The target is acyl carrier protein from Bacillota.

Target sequence: MTLEKVQNILADQFEVAADSISADTNIVDDLGADSLDVVELIMSVEDEFGLSIPDEDATELTTVGKIVEYIESKL

Starting antibody Fv, numbered sequentially along each chain: VH: EVQLVQSGAEVKKPGESLKISCKGSGYISTAPIIGWVRQMPGKGLEWMGLINPDTSYAEYSPSFQGQVTISADKSITTAYLQWSSLKASDTAMYYCARPDRYLRGTLGSWGQGTLVTVSS VL: DIVMTQTPLSSPVTLGQPASISCRSSQSLESPYRPISLSWLQQRPGQPPRLLIYEASKRFSGVPDRFSGSGAGTDFTLKISRVEAEDVGVYYCMQRKSAQFTFGGGTKVEIK

Modelled complex:
């Protein structure tokens, strides 16, 4: 399940409980991501789902829900 | 290949301001995140923080928050490290370094360093 | 922050003999989703640091094969199989599992 996999990636990277993460969770505002954290997150998503995410698309992936929708649109 | 070229050595007195620079060049597919590392004389390496030139957002190690200002000018691919009032304890070598986009957890490119000497 | 502890502080070595440097982290650097974020840097006298090893064991481009890294969890090792004069300098481990880069205190390799 895409959401569950994204939750687990974020839980590992930001050291939070996976079930505290919802579709509305904002990567910067709620998880405190810095600019390097965002790069690392995008790479983890690419690796997990076998995707290549252009930088222009990545800048729009500000919430968990947007990330999940993006992944599912490419599967 | 990405290259980082830093401004020259500085000799300053306590209380003076200073802004040193790190200019990036080479084939960069995205705006480079630039970090700063301090090395006090005879000591190890200390992470100071980083900046994304595209957003101008600087993020600081807790030890350096409020002690320095990190800034950037995207138009000339240059990052800056700045003090409003230098102290003798700011005497150190300062390196800029670029976190690698693809090699996680690395600082793959380093500037040559800027020696800052603060003495009365 | 993750504290990185290096031993020894100084490693005097006879030319052509091996050197071994240890790095211990205050918590595990393992991740199920990300490569291990343990790197080794070399700083020759009067020079900036340079990357030697990334992901605990992978040599960076241009690094001689006499340098090797190993380890997992909290315990990591850099080995130089046959020390050459150009290997003199200070070696640092560093990590960025989360939040910030942190560095070991350094190990000075010198010829005796």
């Amino acid at each position: 399940m895409t959401l569950e996999k994204v939750q687990n990636i974020l839980a590992d990277q930001f050291e939070v409980a996976a079930d505290s993460i919802s579709a509305d969770t904002n990567i910067v505002d709620d998880l405190g991501a810095d600019s390097l954290d965002v790069v690392e997150l995008i790479m983890s998503v690419e690796d997990e789902f076998g995707l290549s995410i252009p930088d222009e698309d990545a800048t729009e992936l500000t919430t968990v829900g947007k990330i999940v929708e993006y992944i599912e649109s490419k599967l | 290949e990405v290259q980082l070229v830093q401004s020259g050595a500085e000799v300053k007195k306590p209380g003076e301001s200073l802004k040193i620079s790190c200019k990036g060049s080479g084939y960069i597919s995205t705006a480079p995140i630039i970090g700063w590392v301090r090395q006090m004389p005879g000591k190890g390496l200390e992470w100071m923080g980083l900046i994304n030139p595209d957003t101008s957002y600087a993020e600081y190690s807790p030890s350096f928050q409020g002690q320095v200002t990190i800034s950037a000018d995207k138009s000339i691919t240059t990052a800056y490290l700045q003090w409003s009032s230098l102290k003798a304890s700011d005497t150190a070598m300062y390196y800029c370094a670029r976190p690698d986009r693809y090699l996680r957890g690395t600082l793959g490119s380093w500037g040559q360093g800027t020696l800052v000497t603060v003495s009365s | 922050d993750i504290v990185m502890t290096q031993t020894p502080l100084s490693s005097p070595v006879t030319l052509g003999q091996p050197a071994s440097i240890s790095c211990r982290s205050s918590q595990s650097l393992e991740s199920p989703y990300r490569p291990i974020s343990l790197s080794w840097l070399q700083q020759r006298p009067g020079q900036p640091p340079r990357l030697l090893i990334y992901e605990a064991s992978k040599r960076f481009s241009g690094v001689p094969d006499r340098f090797s890294g190993s380890g997992a969890g909290t315990d990591f090792t850099l080995k130089i199989s046959r020390v050459e004069a150009e290997d003199v300098g200070v070696y640092y481990c560093m990590q960025r599992k989360s939040a910030q880069f942190t560095f070991g205190g350094g190990t000075k390799v010198e010829i005796k």

All structures and outcomes described here were computed, not measured.

The first round made H:I33F in CDR-H1 (H: and L: mark the binder's heavy and light chains; unprefixed residues are the target's). H:Ile33 had rested against Ser35 and Leu36. The variant was predicted to be a far poorer binder than its parent, the starting design. It had no reliable pose, which suggested that this parent could not readily accommodate the larger ring.

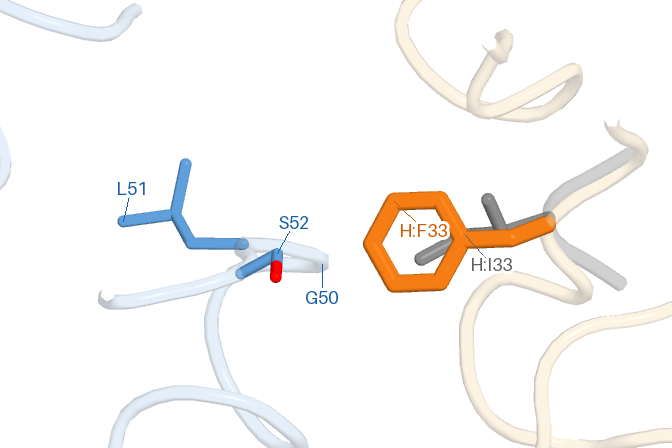
H:I33F near Gly50, Leu51 and Ser52, with the parent overlaid on the new pose, the old side chain gray, the new one orange and target residues blue. Only one of the repeated predictions is pictured each time, with dashes for its possible hydrogen bonds; only those that persist from model to model count as bonds in the text.

Round 2 tried H:I33F/L:S31F/L:S98N, repeating that mutation while replacing the serines that hydrogen-bonded to Asp12 and Glu15. After these mutations, predicted affinity was about the same, and the parent was kept. The binder docked differently: H:Phe33 lay against Leu36, Val39 and Glu40, L:Phe31 found no lasting partner, and L:Asn98 grazed Asp34. The ring's packing may have offset the lost hydrogen bonds.

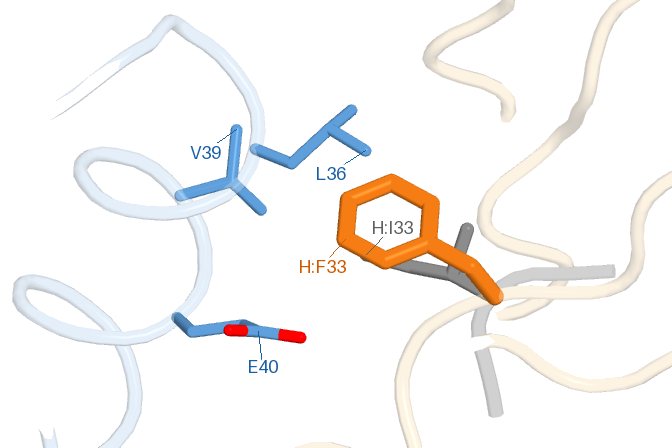
H:I33F with Leu36, Val39 and Glu40, parent overlaid.

Round 3 made H:T30L/H:E59R/H:P99A. H:Thr30 had brushed Asp55, H:Glu59 had sat against the like-charged Asp34, and H:Pro99 had contacted Leu36. With these mutations, affinity was expected to hold roughly steady, so none was retained. H:Leu30 met Asp55, H:Arg59 formed salt bridges with Asp34 and Asp37, and H:Arg101 gained one with Glu46. However, H:Ala99 scarcely reached Leu36, and hydrogen bonds to Glu15 and the Met43 backbone disappeared. These losses plausibly cancelled the better charge pairing.

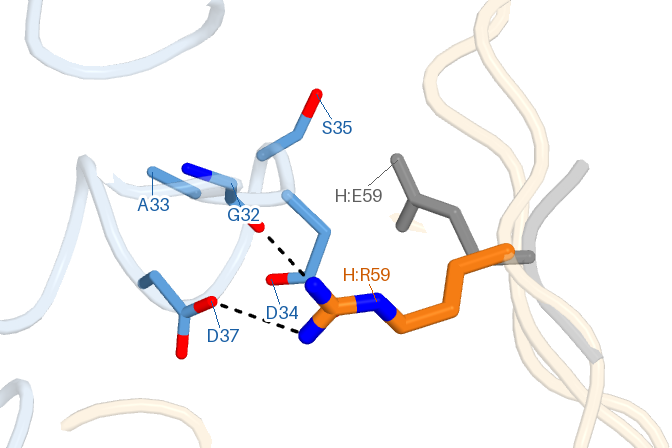
H:E59R with Gly32, Asp34, Ser35 and Asp37.

Round 4 made H:R104K in CDR-H3. The arginine had lain against Met43, hydrogen-bonded to its backbone and to Ser44, and paired with Asp47. In this variant, modelled recognition of the target was far poorer. No convincing pose emerged. Lysine preserved the charge, so this parent probably relied on arginine's reach and its ability to donate hydrogen bonds in several directions.

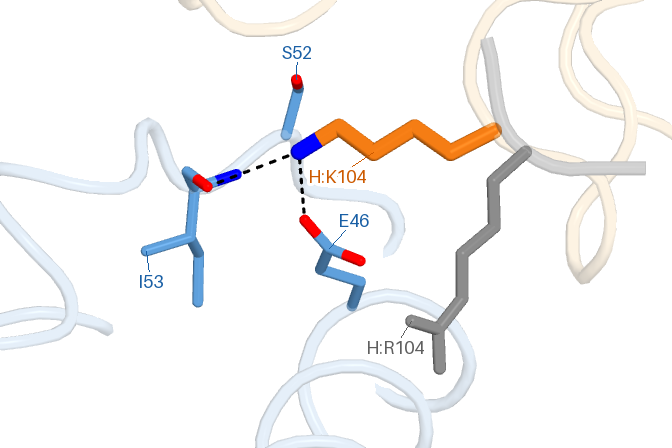
H:R104K with Glu46, Ser52 and Ile53, parent overlaid.

Round 5 made L:R34Q in CDR-L1, where the arginine had formed a salt bridge with Asp12 and leaned on Gln13. For this variant, predicted affinity declined. L:Gln34 hydrogen-bonded to Ser44 instead, while H:Arg104 gained contact with Glu40 but lost its bonds to Asp47 and the Met43 backbone. A neutral amide was probably a poor substitute for a positive charge on so acidic a surface.

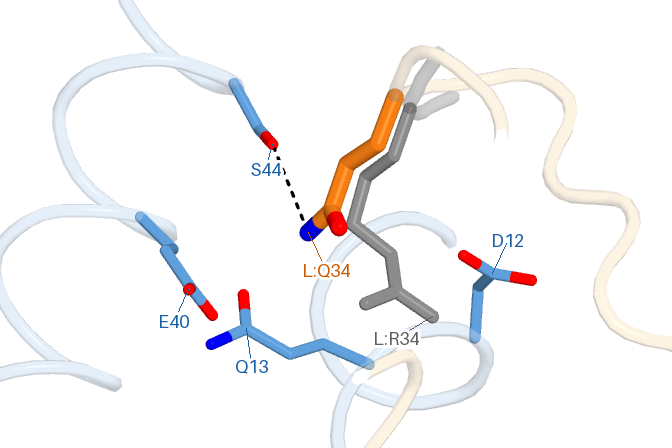
L:R34Q with Asp12, Gln13, Glu40 and Ser44.

Round 6 made H:R101I, replacing a CDR-H3 arginine that had paired with Asp55. Against the target, the variant was predicted to perform worse than the parent. H:Ile101 settled against Val39, but this hydrophobic contact apparently did not repay the lost salt bridge.

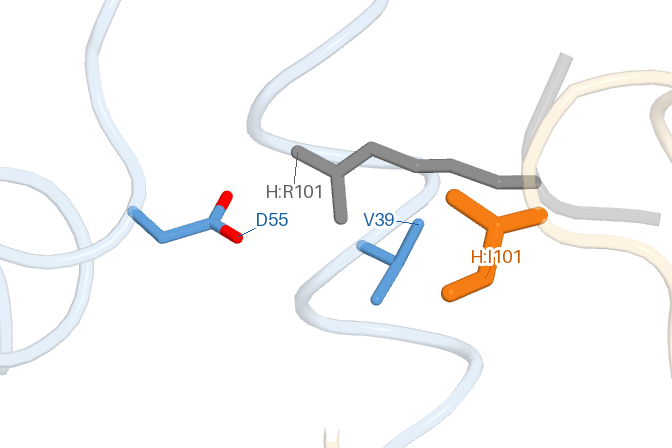
H:R101I with Val39 and Asp55.

Round 7, still on the starting design, made H:Y102G/H:G105L in CDR-H3. H:Tyr102 had only skimmed Met43, and H:Gly105 had made no consistent contact. The variant was predicted to be a far better binder and became the parent. H:Gly102 had no stable partner, but H:Leu105 nestled among Leu36, Val39, Glu40 and Met43. H:Arg101 gained Met43 and a salt bridge with Glu46, although H:Arg104 and L:Ser98 lost hydrogen bonds. Covering this largely hydrophobic helix face plausibly helped, but removing the tyrosine may also have mattered, as neither mutation was tried alone.

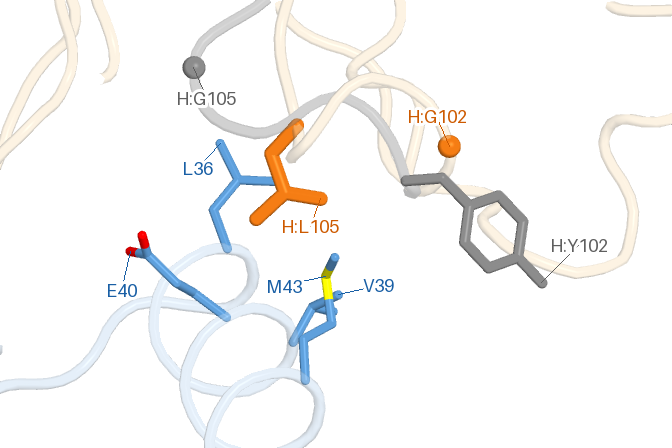
H:Y102G/H:G105L with Leu36, Val39, Glu40 and Met43, parent overlaid.

Round 8 made H:E59N/L:R96Y/L:S98F. H:Glu59 had contacted Asp34. In CDR-L3, L:Arg96 had touched Leu36 and paired with Asp34, Asp37 and Glu40, while L:Ser98 had grazed Glu15. After these mutations, computed affinity was far lower. The binder could not be placed with confidence. Taking a positive charge from that acidic cluster was a likely cause, though the other mutations could have contributed.

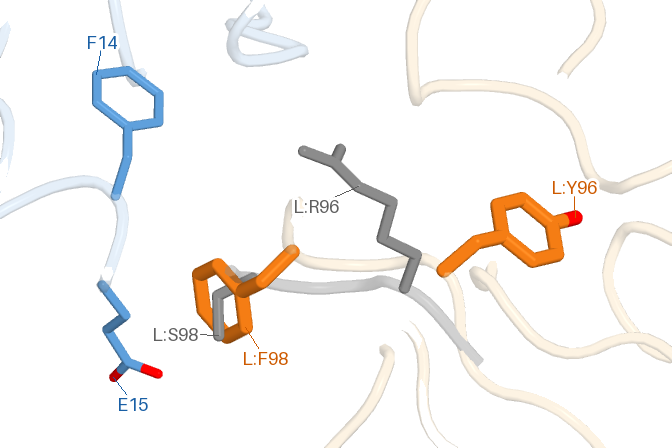
L:R96Y/L:S98F with Phe14 and Glu15, parent overlaid.

Round 9 applied H:I33F to the parent carrying H:Y102G/H:G105L, in which H:Ile33 still touched Ser35 and Leu36. With this mutation, affinity was expected to rise, and it was carried forward. H:Phe33 kept both contacts and added Val39. H:Glu59 gained hydrogen bonds to Ser35, although its charge now lay close to Asp34. The contrast with round 1 suggested that the altered CDR-H3 held the binder in a pose where the ring could extend the hydrophobic contact.

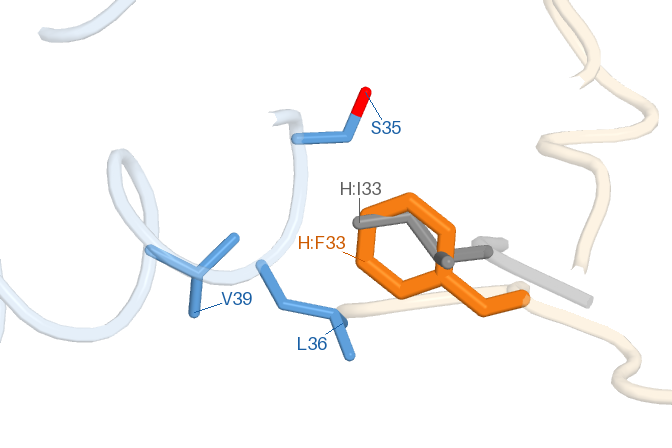
H:I33F with Ser35, Leu36 and Val39.

Round 10 made H:T30K/H:E59Q. H:Thr30 had lightly touched Asp55, and H:Glu59, in CDR-H2 beside Asp34, had hydrogen-bonded to the side chain and backbone of Ser35. In this variant, predicted recognition was far poorer. H:Lys30 rested on Asp55 without a salt bridge, H:Gln59 kept the Ser35 bonds, and L:Phe101 lost its contact with Leu36. The contacts did not explain so large a drop, particularly as a like-charge pairing had been removed.

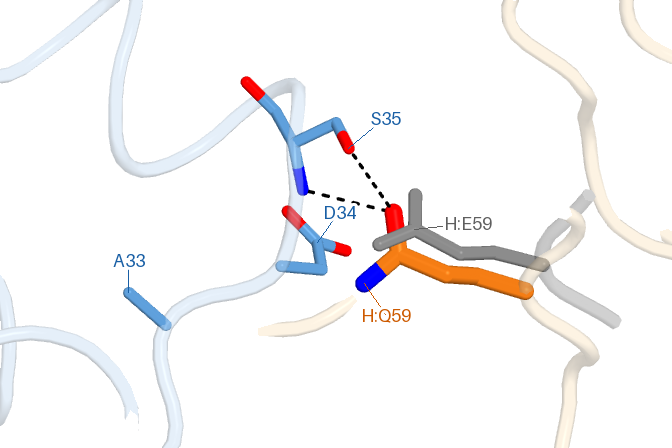
H:E59Q with Ala33, Asp34 and Ser35.

Round 11 made H:R101F/L:S31Y/L:F101L. H:Arg101 had stretched across Val39 and Met43 and paired with Glu46 and Asp55, L:Ser31 had hydrogen-bonded to Asp12, and L:Phe101 had contacted Leu36. The variant was predicted to perform far worse than the parent. Its pose was uncertain. Losing the arginine's salt bridges probably hurt, in line with round 6, but the light-chain mutations could not be excluded.

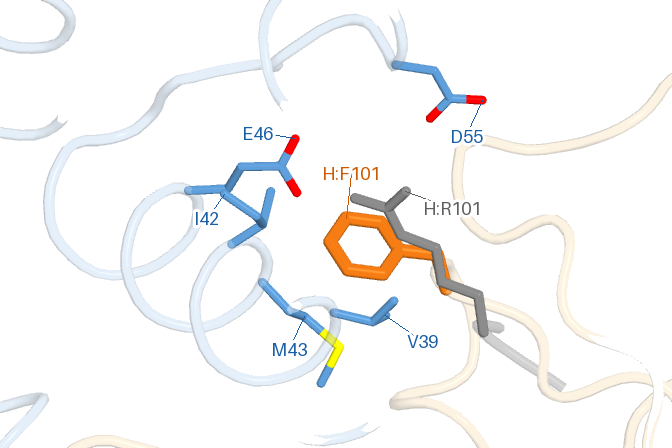
H:R101F with Val39, Ile42, Met43, Glu46 and Asp55.

Round 12 made H:L105S/H:T106Y. H:Leu105 had covered Leu36, Val39, Glu40 and Met43, whereas H:Thr106 had no regular partner. The variant was predicted to be a far poorer binder than the parent. The pose changed, and neither new side chain held on to the target. Serine was probably too small and polar for that patch, although the added tyrosine might also have disturbed the loop.

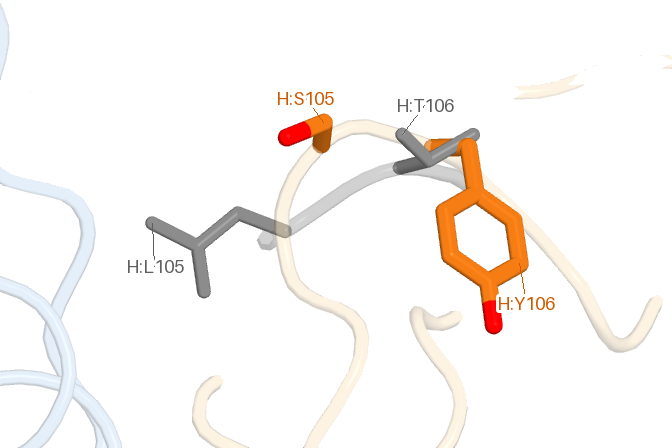
H:L105S/H:T106Y, parent overlaid, with no target residue near enough to draw.

Round 13 made H:P99I/H:R104K/L:Q100L. H:Pro99 had contacted Leu36, H:Arg104 had touched Met43 and paired with Asp47, and L:Gln100 had made no sustained contact. After these mutations, predicted affinity was higher, and the variant became the parent. H:Ile99 stayed on Leu36, H:Lys104 only brushed Met43, and L:Leu100 remained unengaged. In CDR-L3, L:Lys97 now paired with Glu15, L:Ser98 hydrogen-bonded to Asp37, and the L:Ala99 backbone bonded to Asp34. L:Arg96 lost its Asp34 bridge, and both it and H:Leu105 left Leu36. The gain may have come from this rearrangement, with no single mutation identifiable as the cause. Unlike in round 4, H:Arg104 was dispensable, perhaps because hydrophobic packing now anchored the binder.

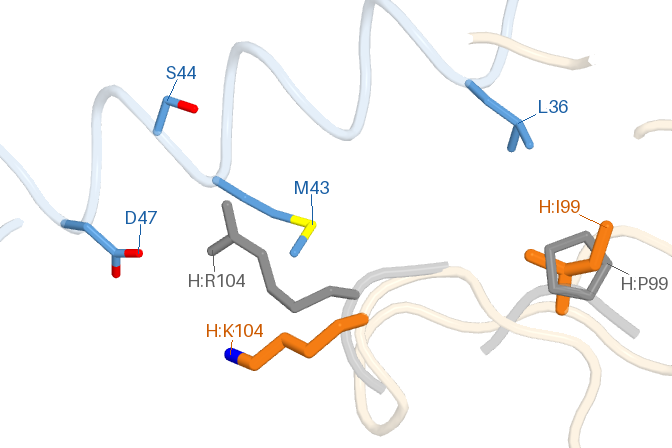
H:P99I/H:R104K with Leu36, Met43, Ser44 and Asp47.

Round 14 made H:L105S/L:Y33G. H:Leu105 had lain on Val39, Glu40 and Met43, and L:Tyr33 on Asn8, Ile9 and Asp12. For this variant, modelled affinity declined steeply. No dependable pose was found, presumably because packing had been stripped from two separate helices at once.

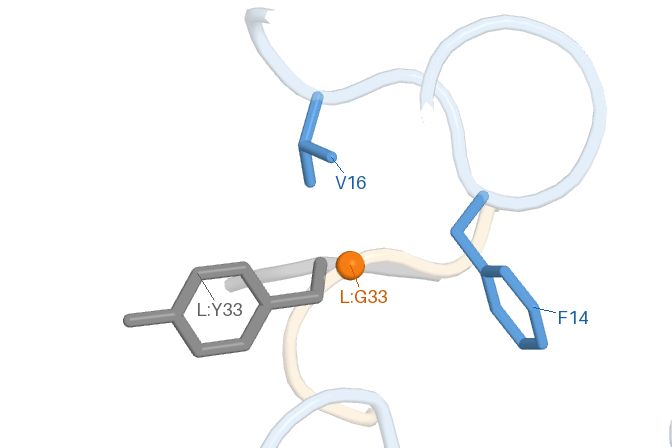
L:Y33G with Phe14 and Val16, parent overlaid.

Round 15 made H:F33Q/H:I99N/H:K104I. H:Phe33 had covered Ser35, Leu36 and Val39, H:Ile99 had touched Leu36, and H:Lys104 had grazed Met43. With these mutations, affinity was expected to fall sharply. The binder adopted another pose, with H:Gln33 at Gly50, Leu51 and Ser52, H:Ile104 against Glu46, and H:Asn99 lacking a stable contact. The polar amides were probably ill suited to enclosing Leu36.

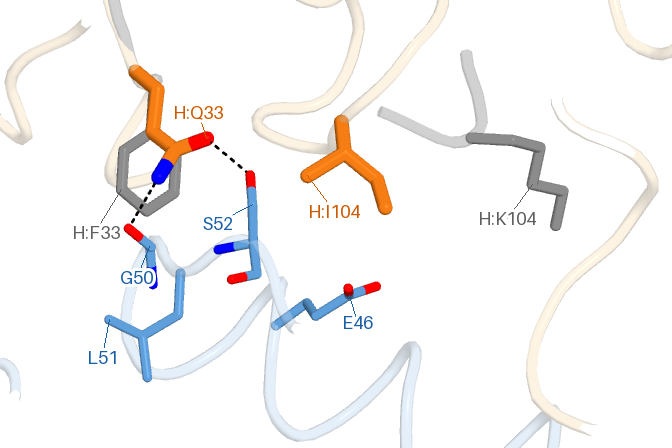
H:F33Q/H:K104I with Glu46, Gly50, Leu51 and Ser52, parent overlaid.

Round 16 made H:L105D/L:R96S/L:S98D. H:Leu105 had contacted Val39, Glu40 and Met43, L:Arg96 had paired with Glu40, and L:Ser98 had hydrogen-bonded to Asp37. The variant was predicted to perform far worse than the parent. It gave no trustworthy pose. The added carboxylates were probably repelled by the acidic surface, compounding the loss of a salt bridge and a hydrophobic anchor.

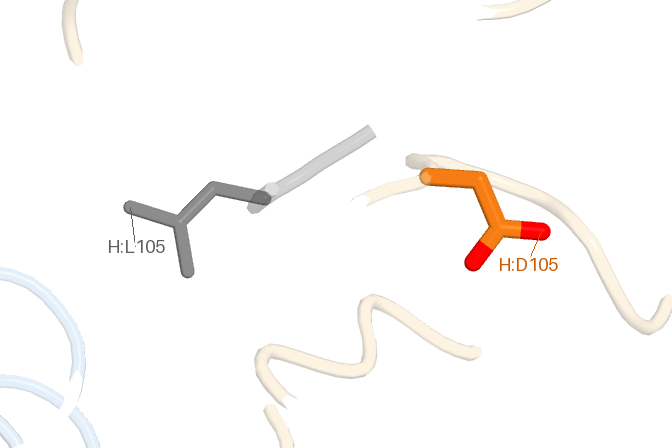
H:L105D, parent overlaid, with no target residue near enough to draw.

The best design was that of round 13, carrying H:I33F/H:P99I/H:Y102G/H:R104K/H:G105L/L:Q100L. It had a confidently modelled interface and was predicted to bind far better than the starting design.

Its sequence: VH: EVQLVQSGAEVKKPGESLKISCKGSGYISTAPFIGWVRQMPGKGLEWMGLINPDTSYAEYSPSFQGQVTISADKSITTAYLQWSSLKASDTAMYYCARIDRGLKLTLGSWGQGTLVTVSS VL: DIVMTQTPLSSPVTLGQPASISCRSSQSLESPYRPISLSWLQQRPGQPPRLLIYEASKRFSGVPDRFSGSGAGTDFTLKISRVEAEDVGVYYCMQRKSALFTFGGGTKVEIK

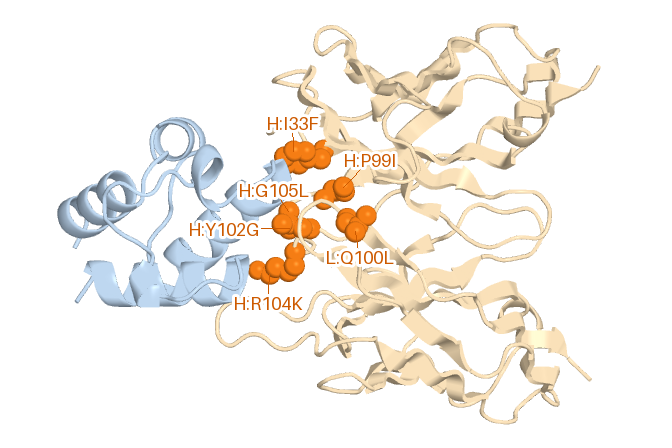
The whole final complex, with the target pale blue, the binder pale orange and side chains that differ from the start as orange spheres.

The predictions favored hydrophobic cover over the helix face bearing Leu36, Val39 and Met43. H:Leu105 and H:Phe33 supplied it, with H:Ile99 and H:Leu50 closing around Leu36. Around that patch they favored positive side chains facing the target's acids: H:Arg101 at Glu46, L:Arg34 at Asp12, L:Arg96 at Glu40 and L:Lys97 at Glu15, of which only the first two were tested by single mutations. The best design also kept the aromatic L:Tyr33 against Asn8, Ile9 and Asp12, and hydrogen bonds from L:Ser31 to Asp12, L:Ser98 to Asp37 and H:Glu59 to Ser35.

The predictions disfavored variants that made the hydrophobic anchors small or polar, neutralized those arginines, or added acids opposite Asp37 and Glu40. Yet no variant replacing H:Glu59 came out ahead, despite its closeness to Asp34. Mutations should also not be judged on one parent alone: H:I33F and H:R104K each fared very badly in the starting design, but both appeared in better predicted binders once H:Y102G/H:G105L was in place.